Student: Which surface does the binder cover? The target is a DUF3606 domain-containing protein from Rhodopirellula sp. SM50, and the binder is a nanobody.

Target: MGQSRPQDGSHNGDSRPRLATEKQVAAIRAIARRKSVDLDHLLQDRYGAADVSALTIRQASSLIGELKESRDAA

Starting nanobody: QVQLVESGGGLVQPGGSLRLSCAASGSTFGLYTMGWYRQAPGEQRESVASMSSRGITDYADSVKGRFTISRDNAKNTVALQMNSLKPEDTAVYYCHAENRFLRRGKDYWGQGTQVTVSS

The two are predicted to dock like this:
């Protein structure tokens, strides 16, 4: 069984969206901790996700904005 | 400071319609479950309609098919369209907001708007 050749770039036709960057994941966790957000509950309820790292880049970007702008209990 | 302010209440005949609106300020409410409760004289406050942060609605059985909740997150408003009103819908209606994702979150309530359905 031969090895596949390495390829530059994404496979054309891959429809899977890119996952959240390490910076986005860290930001979400930091904001959620600072604001006492139950992040596991939010991820499960809104995204069906077990962890922040399972979010897409678009989802993570949107969530960062929502977390920053929501007034949470002190 | 978070505030919810209702409007649109009034006196209407049976079979009529009213549209309640709730203006929210002091925070964005994109993560909040928004809803409407009502309380008739001598009764406990009851949930009428709610909409989760991702748009899932829930209605009391007594209003299904007659009432419609909607929200506009850009304007920070939530509305209740009430059609085919009945005398038993007479109550003070309260806007409600809750962030169900906070470990120590608090509910926010408006001051209420009176709806009276009478001949």
């Amino acid at each position: 069984m031969g090895q596949s050749r390495p390829q530059d770039g994404s496979h054309n036709g891959d429809s899977r969206p890119r996952l959240a960057t390490e910076k986005q994941v860290a930001a979400i966790r930091a904001i959620a901790r600072r604001k006492s957000v139950d992040l596991d509950h939010l991820l499960q309820d809104r995204y069906g996700a077990a962890d922040v790292s399972a979010l897409t880049i678009r989802q993570a970007s949107s969530l960062i904005g929502e977390l920053k702008e929501s007034r949470d209990a002190a | 400071q978070v505030q919810l302010v209702e409007s649109g209440g009034g006196l209407v005949q049976p079979g009529g319609s009213l549209r309640l609106s709730c203006a929210a300020s002091g925070s964005t409410f994109g993560l909040y479950t928004m809803g409407w409760y009502r309380q008739a004289p001598g009764e406990q406050r009851e949930s009428v309609a709610s909409m989760s942060s991702r748009g899932i609605t829930d209605y009391a059985d007594s209003v299904k098919g007659r009432f419609t909740i909607s929200r506009d997150n850009a304007k920070n408003t939530v509305a209740l369209q009430m059609n085919s009103l009945k005398p038993e819908d007479t109550a003070v209606y309260y806007c409600h907001a809750e962030n169900r994702f906070l470990r120590r979150g608090k509910d926010y309530w408006g001051q209420g708007t009176q709806v009276t359905v009478s001949s």

Tutor: It covers a patch of helices and loops, spanning target Lys35 to Arg46 and Leu63 to Asp72. Numbering is sequential along each chain, with no antibody scheme. Every structure and outcome here is computed, and none is measured. Each candidate is built from, and compared with, the best design so far, the incumbent.

Student: How does p.Ser53Ala, in the binder's CDR2, fare?

Tutor: The starting design has no dependable pose, so the serine's partners are unknown. The candidate scores below it and is no easier to place. The hydroxyl may matter, but no contact shows how.

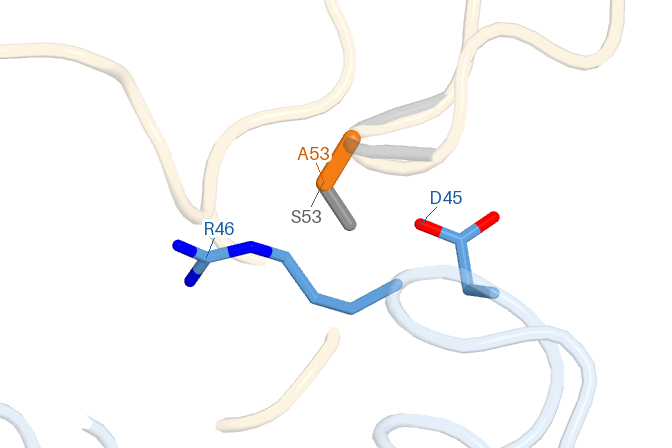
The p.Ser53Ala swap near target Asp45 and Arg46, with the old binder laid onto the new pose, the old side chain gray, the new one orange and target residues blue. In every panel, a dashed line is a polar contact in that particular model; a bond that most other predictions lack is treated as absent in the text.

Student: And a bulky side chain there, p.Ser53Trp?

Tutor: That also scores below the start, with its pose unresolved. Since both alanine and tryptophan lose, this position may prefer something small and polar.

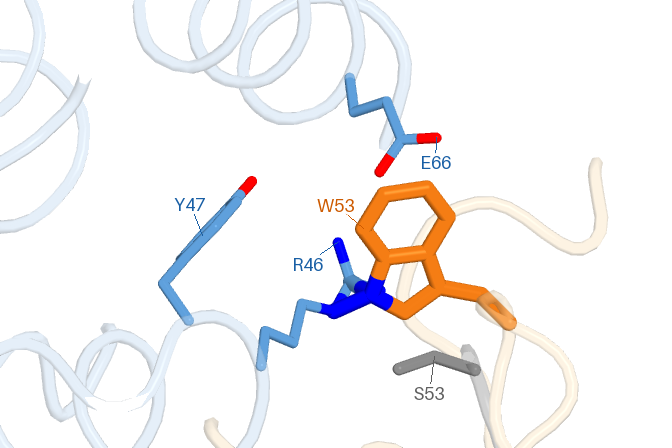
The p.Ser53Trp swap with target Arg46, Tyr47 and Glu66.

Student: What about p.Tyr32Asn in CDR1?

Tutor: The tyrosine's contacts are likewise unknown at this stage. The candidate scores below the start and remains unplaced. Asparagine may lack the ring's reach or bulk.

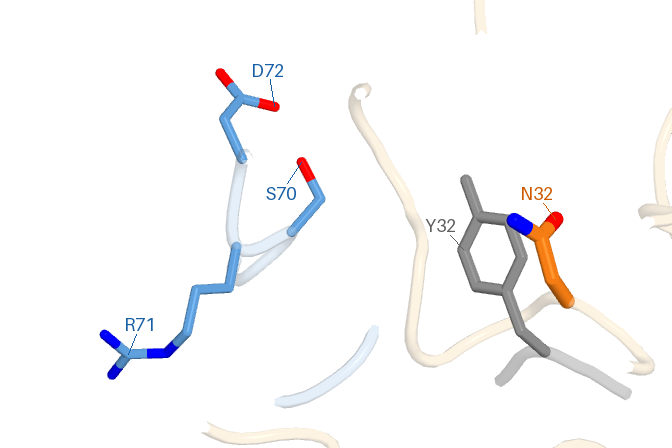
The p.Tyr32Asn swap with target Ser70, Arg71 and Asp72.

Student: Does p.Ser27Asp, at another CDR1 residue without known partners, change anything?

Tutor: It scores about level with the start, which stays the incumbent. The aspartate lies against target Ser70 and Arg71 and hydrogen-bonds to the Arg71 backbone, but those contacts bring no clear advantage.

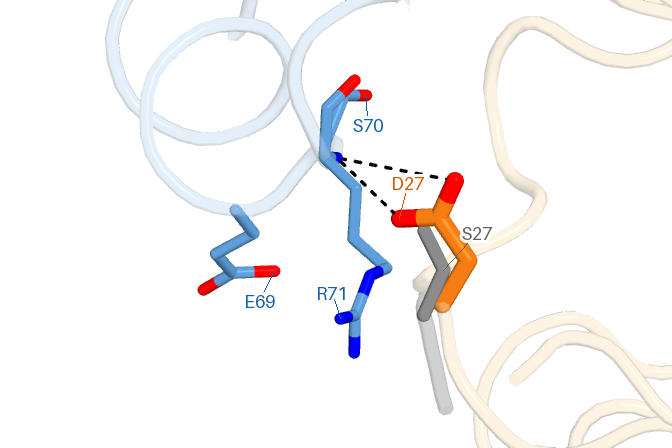
The p.Ser27Asp swap with target Glu69, Ser70 and Arg71.

Student: Suppose p.Thr28Arg in CDR1 comes with p.Phe101Tyr in CDR3, neither old residue having reliable contacts.

Tutor: The pair scores above the start, and both swaps carry forward. Binder Arg28 rests on target Glu69, their backbones hydrogen-bonded. Binder Tyr101 makes a backbone hydrogen bond with target Asp38, nestles against His41, Leu42, Asp45 and Arg46, and hydrogen-bonds to Asp45. Arginine plausibly suits its acidic neighbor, and tyrosine adds a hydroxyl that can pair with a carboxylate, but the credit cannot be divided.

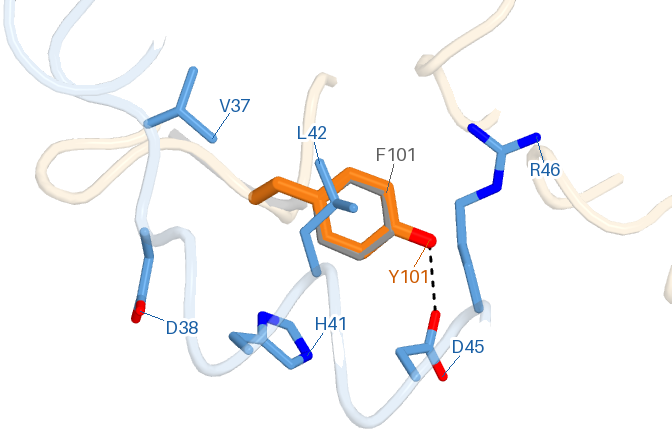
The p.Phe101Tyr swap with target Asp38, His41, Leu42, Asp45 and Arg46.

Student: Binder Arg103, in CDR3, now touches target Asp38 and shares a backbone hydrogen bond with Ser36. What does p.Arg103Lys do?

Tutor: It roughly ties the incumbent, so arginine stays. Lysine keeps the backbone bond and lies along target Ser36, Val37 and Asp38. Either long, positive side chain seems to serve.

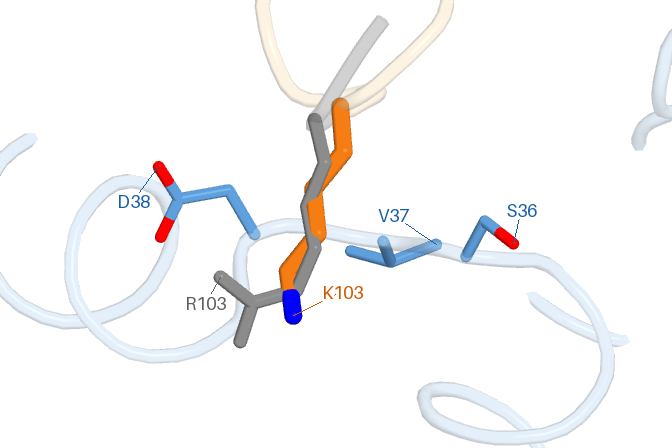
The p.Arg103Lys swap with target Ser36, Val37 and Asp38.

Student: Binder Ser27 leans on target Arg71 and hydrogen-bonds to its backbone. How about p.Ser27Thr?

Tutor: The two designs score about the same, and serine remains. Threonine keeps those contacts, probably because it retains a hydroxyl. It adds a hydrogen bond to the backbone of target Glu69, without evident benefit.

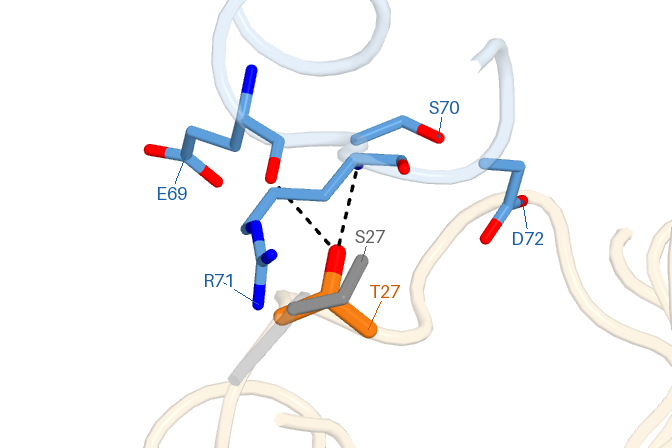
The p.Ser27Thr swap with target Glu69, Ser70, Arg71 and Asp72.

Student: In CDR1, binder Gly30 only grazes target Glu66. What happens with p.Gly30Ser?

Tutor: It scores far above the incumbent and replaces it. The serine sits against target Glu66 and hydrogen-bonds to it, and binder Arg28 now touches Glu66 too. A small hydroxyl likely gives the carboxylate a partner that glycine's missing side chain cannot, and serine may also steady the loop.

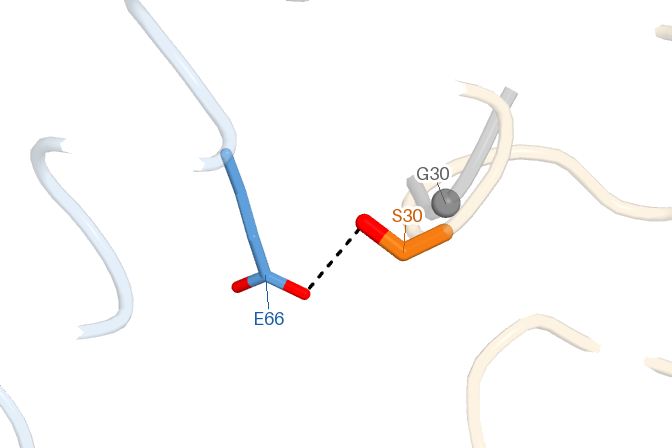
The p.Gly30Ser swap with target Glu66.

Student: Take p.Arg54Trp with p.Arg103Glu. Binder Arg54, in CDR2, contacts target Asp45 and Arg46, while Arg103 touches Ser36 and Asp38 and has its backbone bond to Ser36.

Tutor: This candidate scores far below the incumbent, and its pose becomes uncertain. Both swaps remove a positive charge beside a target aspartate, and glutamate could repel Asp38. Either or both could be responsible.

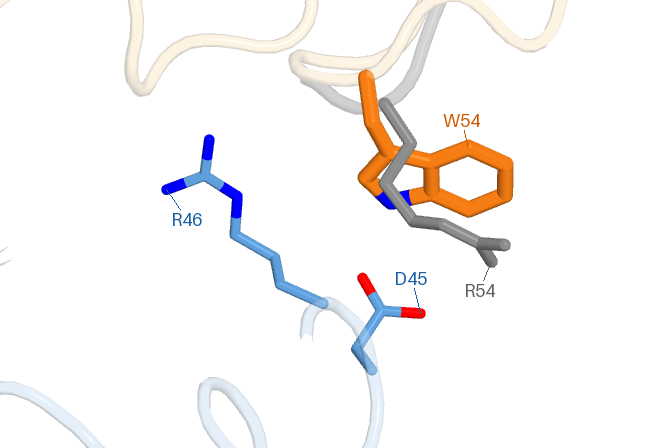
The p.Arg54Trp swap near target Asp45 and Arg46, with the variant laid onto the earlier design's pose.

Student: What about p.Ser27Asn, where the serine still touches target Arg71 and bonds to its backbone?

Tutor: It scores below the incumbent. Asparagine preserves both contacts, but binder Arg28 loses its backbone hydrogen bond with target Glu69. The amide may nudge the loop, though size alone is a poor explanation, since the similarly sized aspartate is neutral in the starting design.

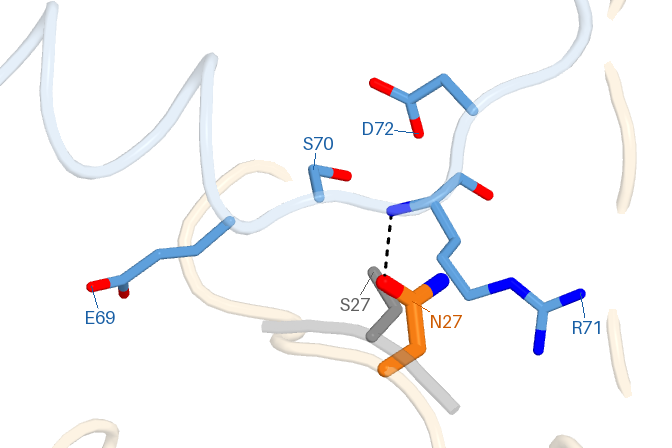
The p.Ser27Asn swap with target Glu69, Ser70, Arg71 and Asp72.

Student: Binder Gly105, in CDR3, has no lasting contact with the target. How does p.Gly105Pro come out?

Tutor: Scoring above the incumbent, it is carried forward. Proline makes no lasting contact either, and binder Arg28 stops touching target Glu66, so contacts do not explain the gain. Proline restricts the backbone and may hold CDR3 in a useful shape.

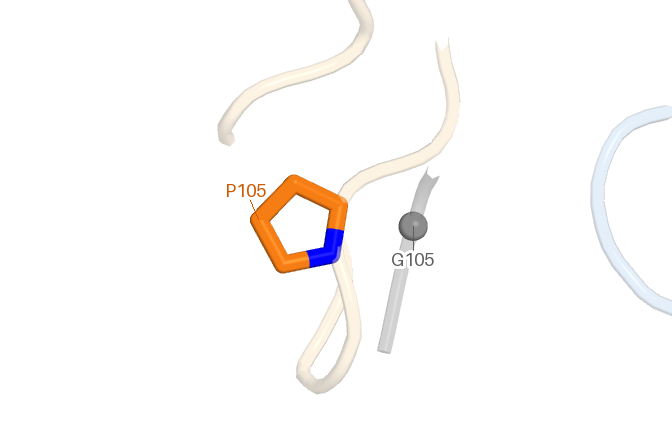
The p.Gly105Pro swap, with no target residue close enough to draw.

Student: Consider p.Ser27Thr with p.Tyr108Thr. Binder Ser27 has its usual contacts with target Arg71, and Tyr108, in CDR3, hydrogen-bonds to Asp72.

Tutor: Together they score below the incumbent. Binder Thr27 keeps the Arg71 contacts, while Thr108 loses touch with the target. Because p.Ser27Thr alone is neutral in an earlier incumbent, the likelier cause is that Thr108 is too short to reach Asp72.

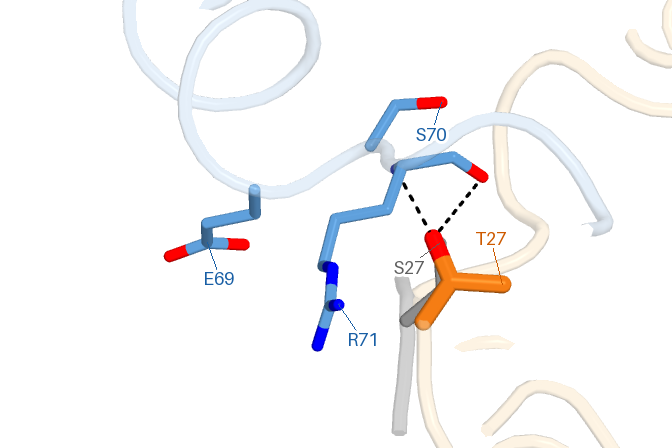
The p.Ser27Thr swap with target Glu69, Ser70 and Arg71.

Student: And p.Tyr101Val with p.Lys106Asn? Binder Tyr101 bonds to target Asp38 and Asp45 and rests on His41, Leu42, Asp45 and Arg46. Lys106, also in CDR3, just brushes Asp72.

Tutor: They score far below the incumbent, with no trustworthy pose. Valine has neither the broad ring nor the hydroxyl, which I suspect matters more than the lysine's faint contact, but the pairing cannot establish that.

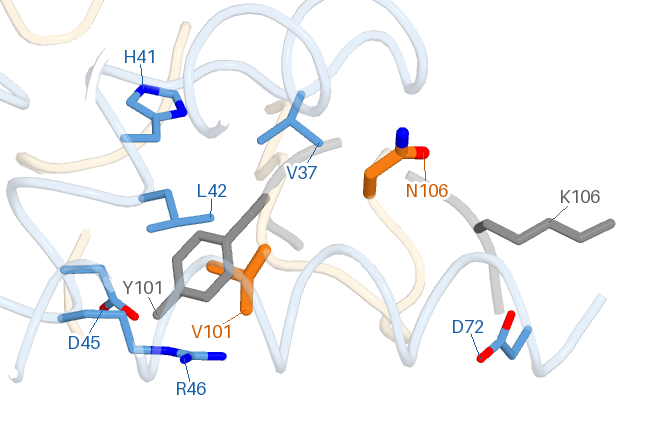
The p.Tyr101Val and p.Lys106Asn swaps with target His41, Leu42, Asp45, Arg46 and Asp72.

Student: What if p.Ser27Pro accompanies p.Tyr101Leu, replacing the binder residues that meet target Arg71 and the patch around Asp45?

Tutor: The result scores far below the incumbent and cannot be placed reliably. Leucine is hydrophobic but has no side-chain hydrogen bond to offer Asp45. Proline removes the serine's hydroxyl and could distort CDR1, so either swap may contribute.

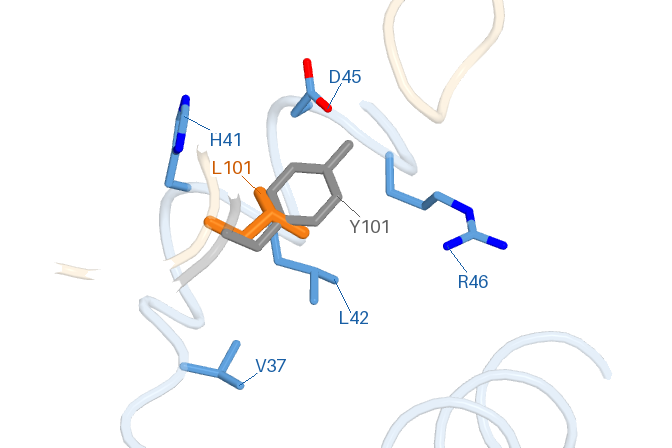
The p.Tyr101Leu swap with target Val37, His41, Leu42, Asp45 and Arg46.

Student: How does p.Lys106Arg do alone, given the lysine's light touch on target Asp72?

Tutor: It scores on a par with the incumbent, and lysine stays. Arginine also only skims Asp72, so exchanging one positive charge for another apparently matters little at this edge.

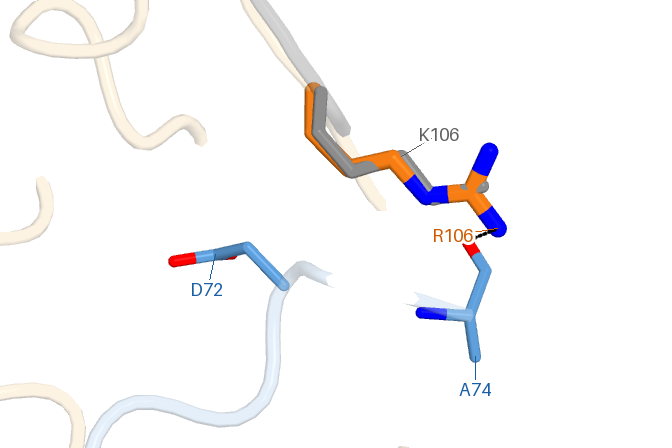
The p.Lys106Arg swap with target Asp72 and Ala74.

Student: Binder Tyr32 hydrogen-bonds to target Asp72 in the incumbent. What comes of p.Tyr32Pro?

Tutor: It scores far below, and the pose is no longer dependable. Proline cannot donate that bond and may bend CDR1. Together with the asparagine result, this suggests the position needs tyrosine's long reach.

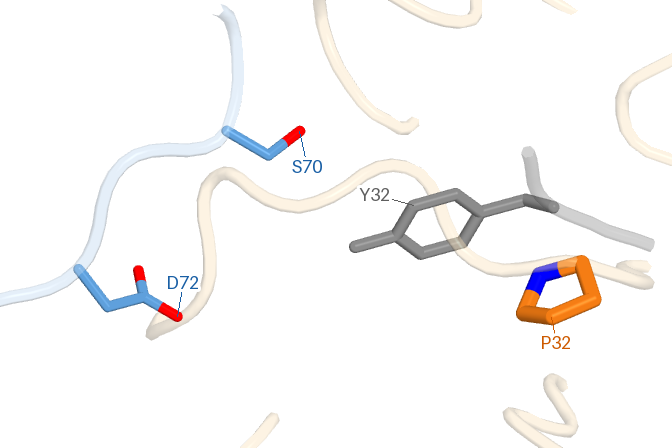
The p.Tyr32Pro swap with target Ser70 and Asp72.

Student: Now take p.Ser30Tyr with p.Arg54Trp. Binder Ser30 touches and hydrogen-bonds to target Glu66, while Arg54 lies on Asp45 and Arg46 and bonds to the Asp45 backbone.

Tutor: Far below the incumbent is where this one scores, again without a clear pose. Tyrosine may be too large for the serine's spot, and tryptophan gives up arginine's charge. Both candidates containing Trp54 fare badly, but neither isolates it.

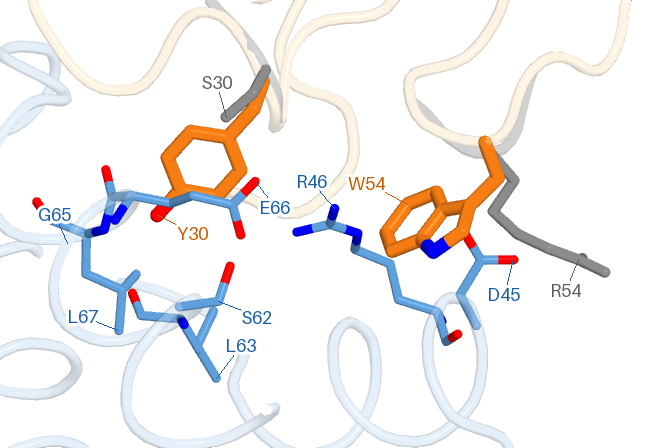
The p.Ser30Tyr and p.Arg54Trp swaps near target Asp45, Arg46, Leu63, Glu66 and Leu67, with the variant laid onto the earlier design's pose.

Student: What of p.Tyr101Gln with p.Lys106His, replacing the binder ring that lies against target His41, Leu42, Asp45 and Arg46, and the lysine near Asp72?

Tutor: The combination scores far below the incumbent, and its placement is uncertain. Glutamine can hydrogen-bond but lacks a flat aromatic face. Every candidate that gives up Tyr101 drops sharply, which points to that residue, although each carries a second swap.

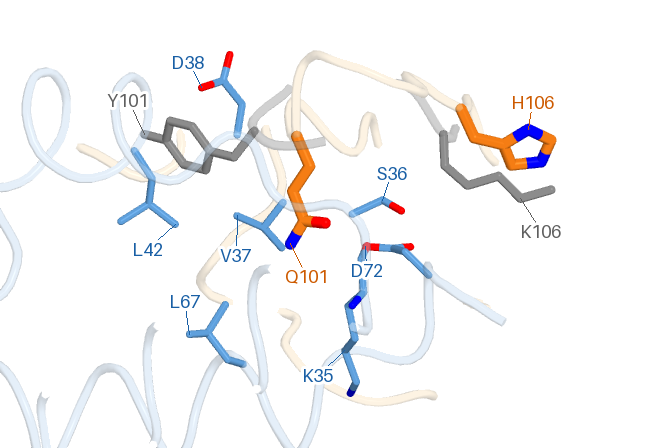
The p.Tyr101Gln and p.Lys106His swaps near target Val37, Asp38, Leu42, Leu67 and Asp72, with the variant laid onto the earlier design's pose.

Student: Which design comes out best overall?

Tutor: The one carrying p.Thr28Arg, p.Gly30Ser, p.Phe101Tyr and p.Gly105Pro. It scores far above the start, and its predicted interface is moderately confident.

Its sequence: QVQLVESGGGLVQPGGSLRLSCAASGSRFSLYTMGWYRQAPGEQRESVASMSSRGITDYADSVKGRFTISRDNAKNTVALQMNSLKPEDTAVYYCHAENRYLRRPKDYWGQGTQVTVSS

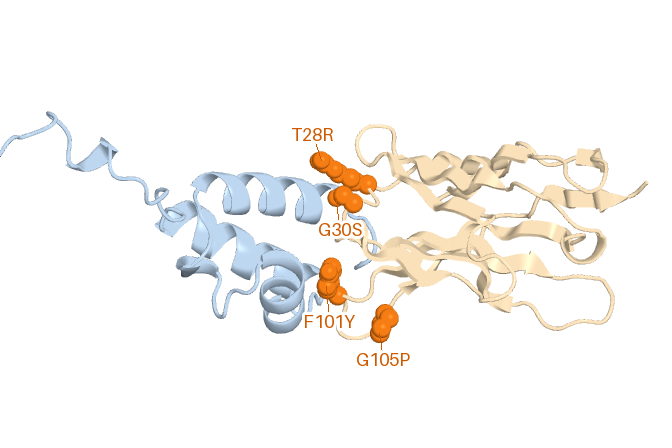
The whole final complex, with the target pale blue, the binder pale orange and the side chains that differ from the start as orange spheres.

Student: So what does this target want from a binder?

Tutor: The predictions favor hydrogen-bond donors facing its acidic residues, supported by close packing. Binder position 101 favors tyrosine, covering target His41, Leu42 and Arg46 and bonding to Asp45. Position 30 favors a small hydroxyl for target Glu66. Binder Tyr32 and Tyr108 appear to need their length to reach target Asp72, which binder Asn99 also bonds to.

Around these, binder Arg28 meets target Glu69, Arg54 meets Asp45, and arginine or lysine at 103 meets Asp38. Serine or threonine at binder 27 serves the target Arg71 backbone. Binder Leu31 rests on target Arg46, Glu66 and Leu67, and binder Leu102 on target Val37 and Asp72, though neither leucine is varied. Proline at binder 105 helps, perhaps through loop shape.

The predictions disfavor asparagine at binder 27, alanine or tryptophan at 53, and asparagine or proline at 32. On the less direct evidence of paired swaps, they also argue against losing the tyrosines at 101 and 108, adding bulk at 30 or 54, and putting a negative charge at 103.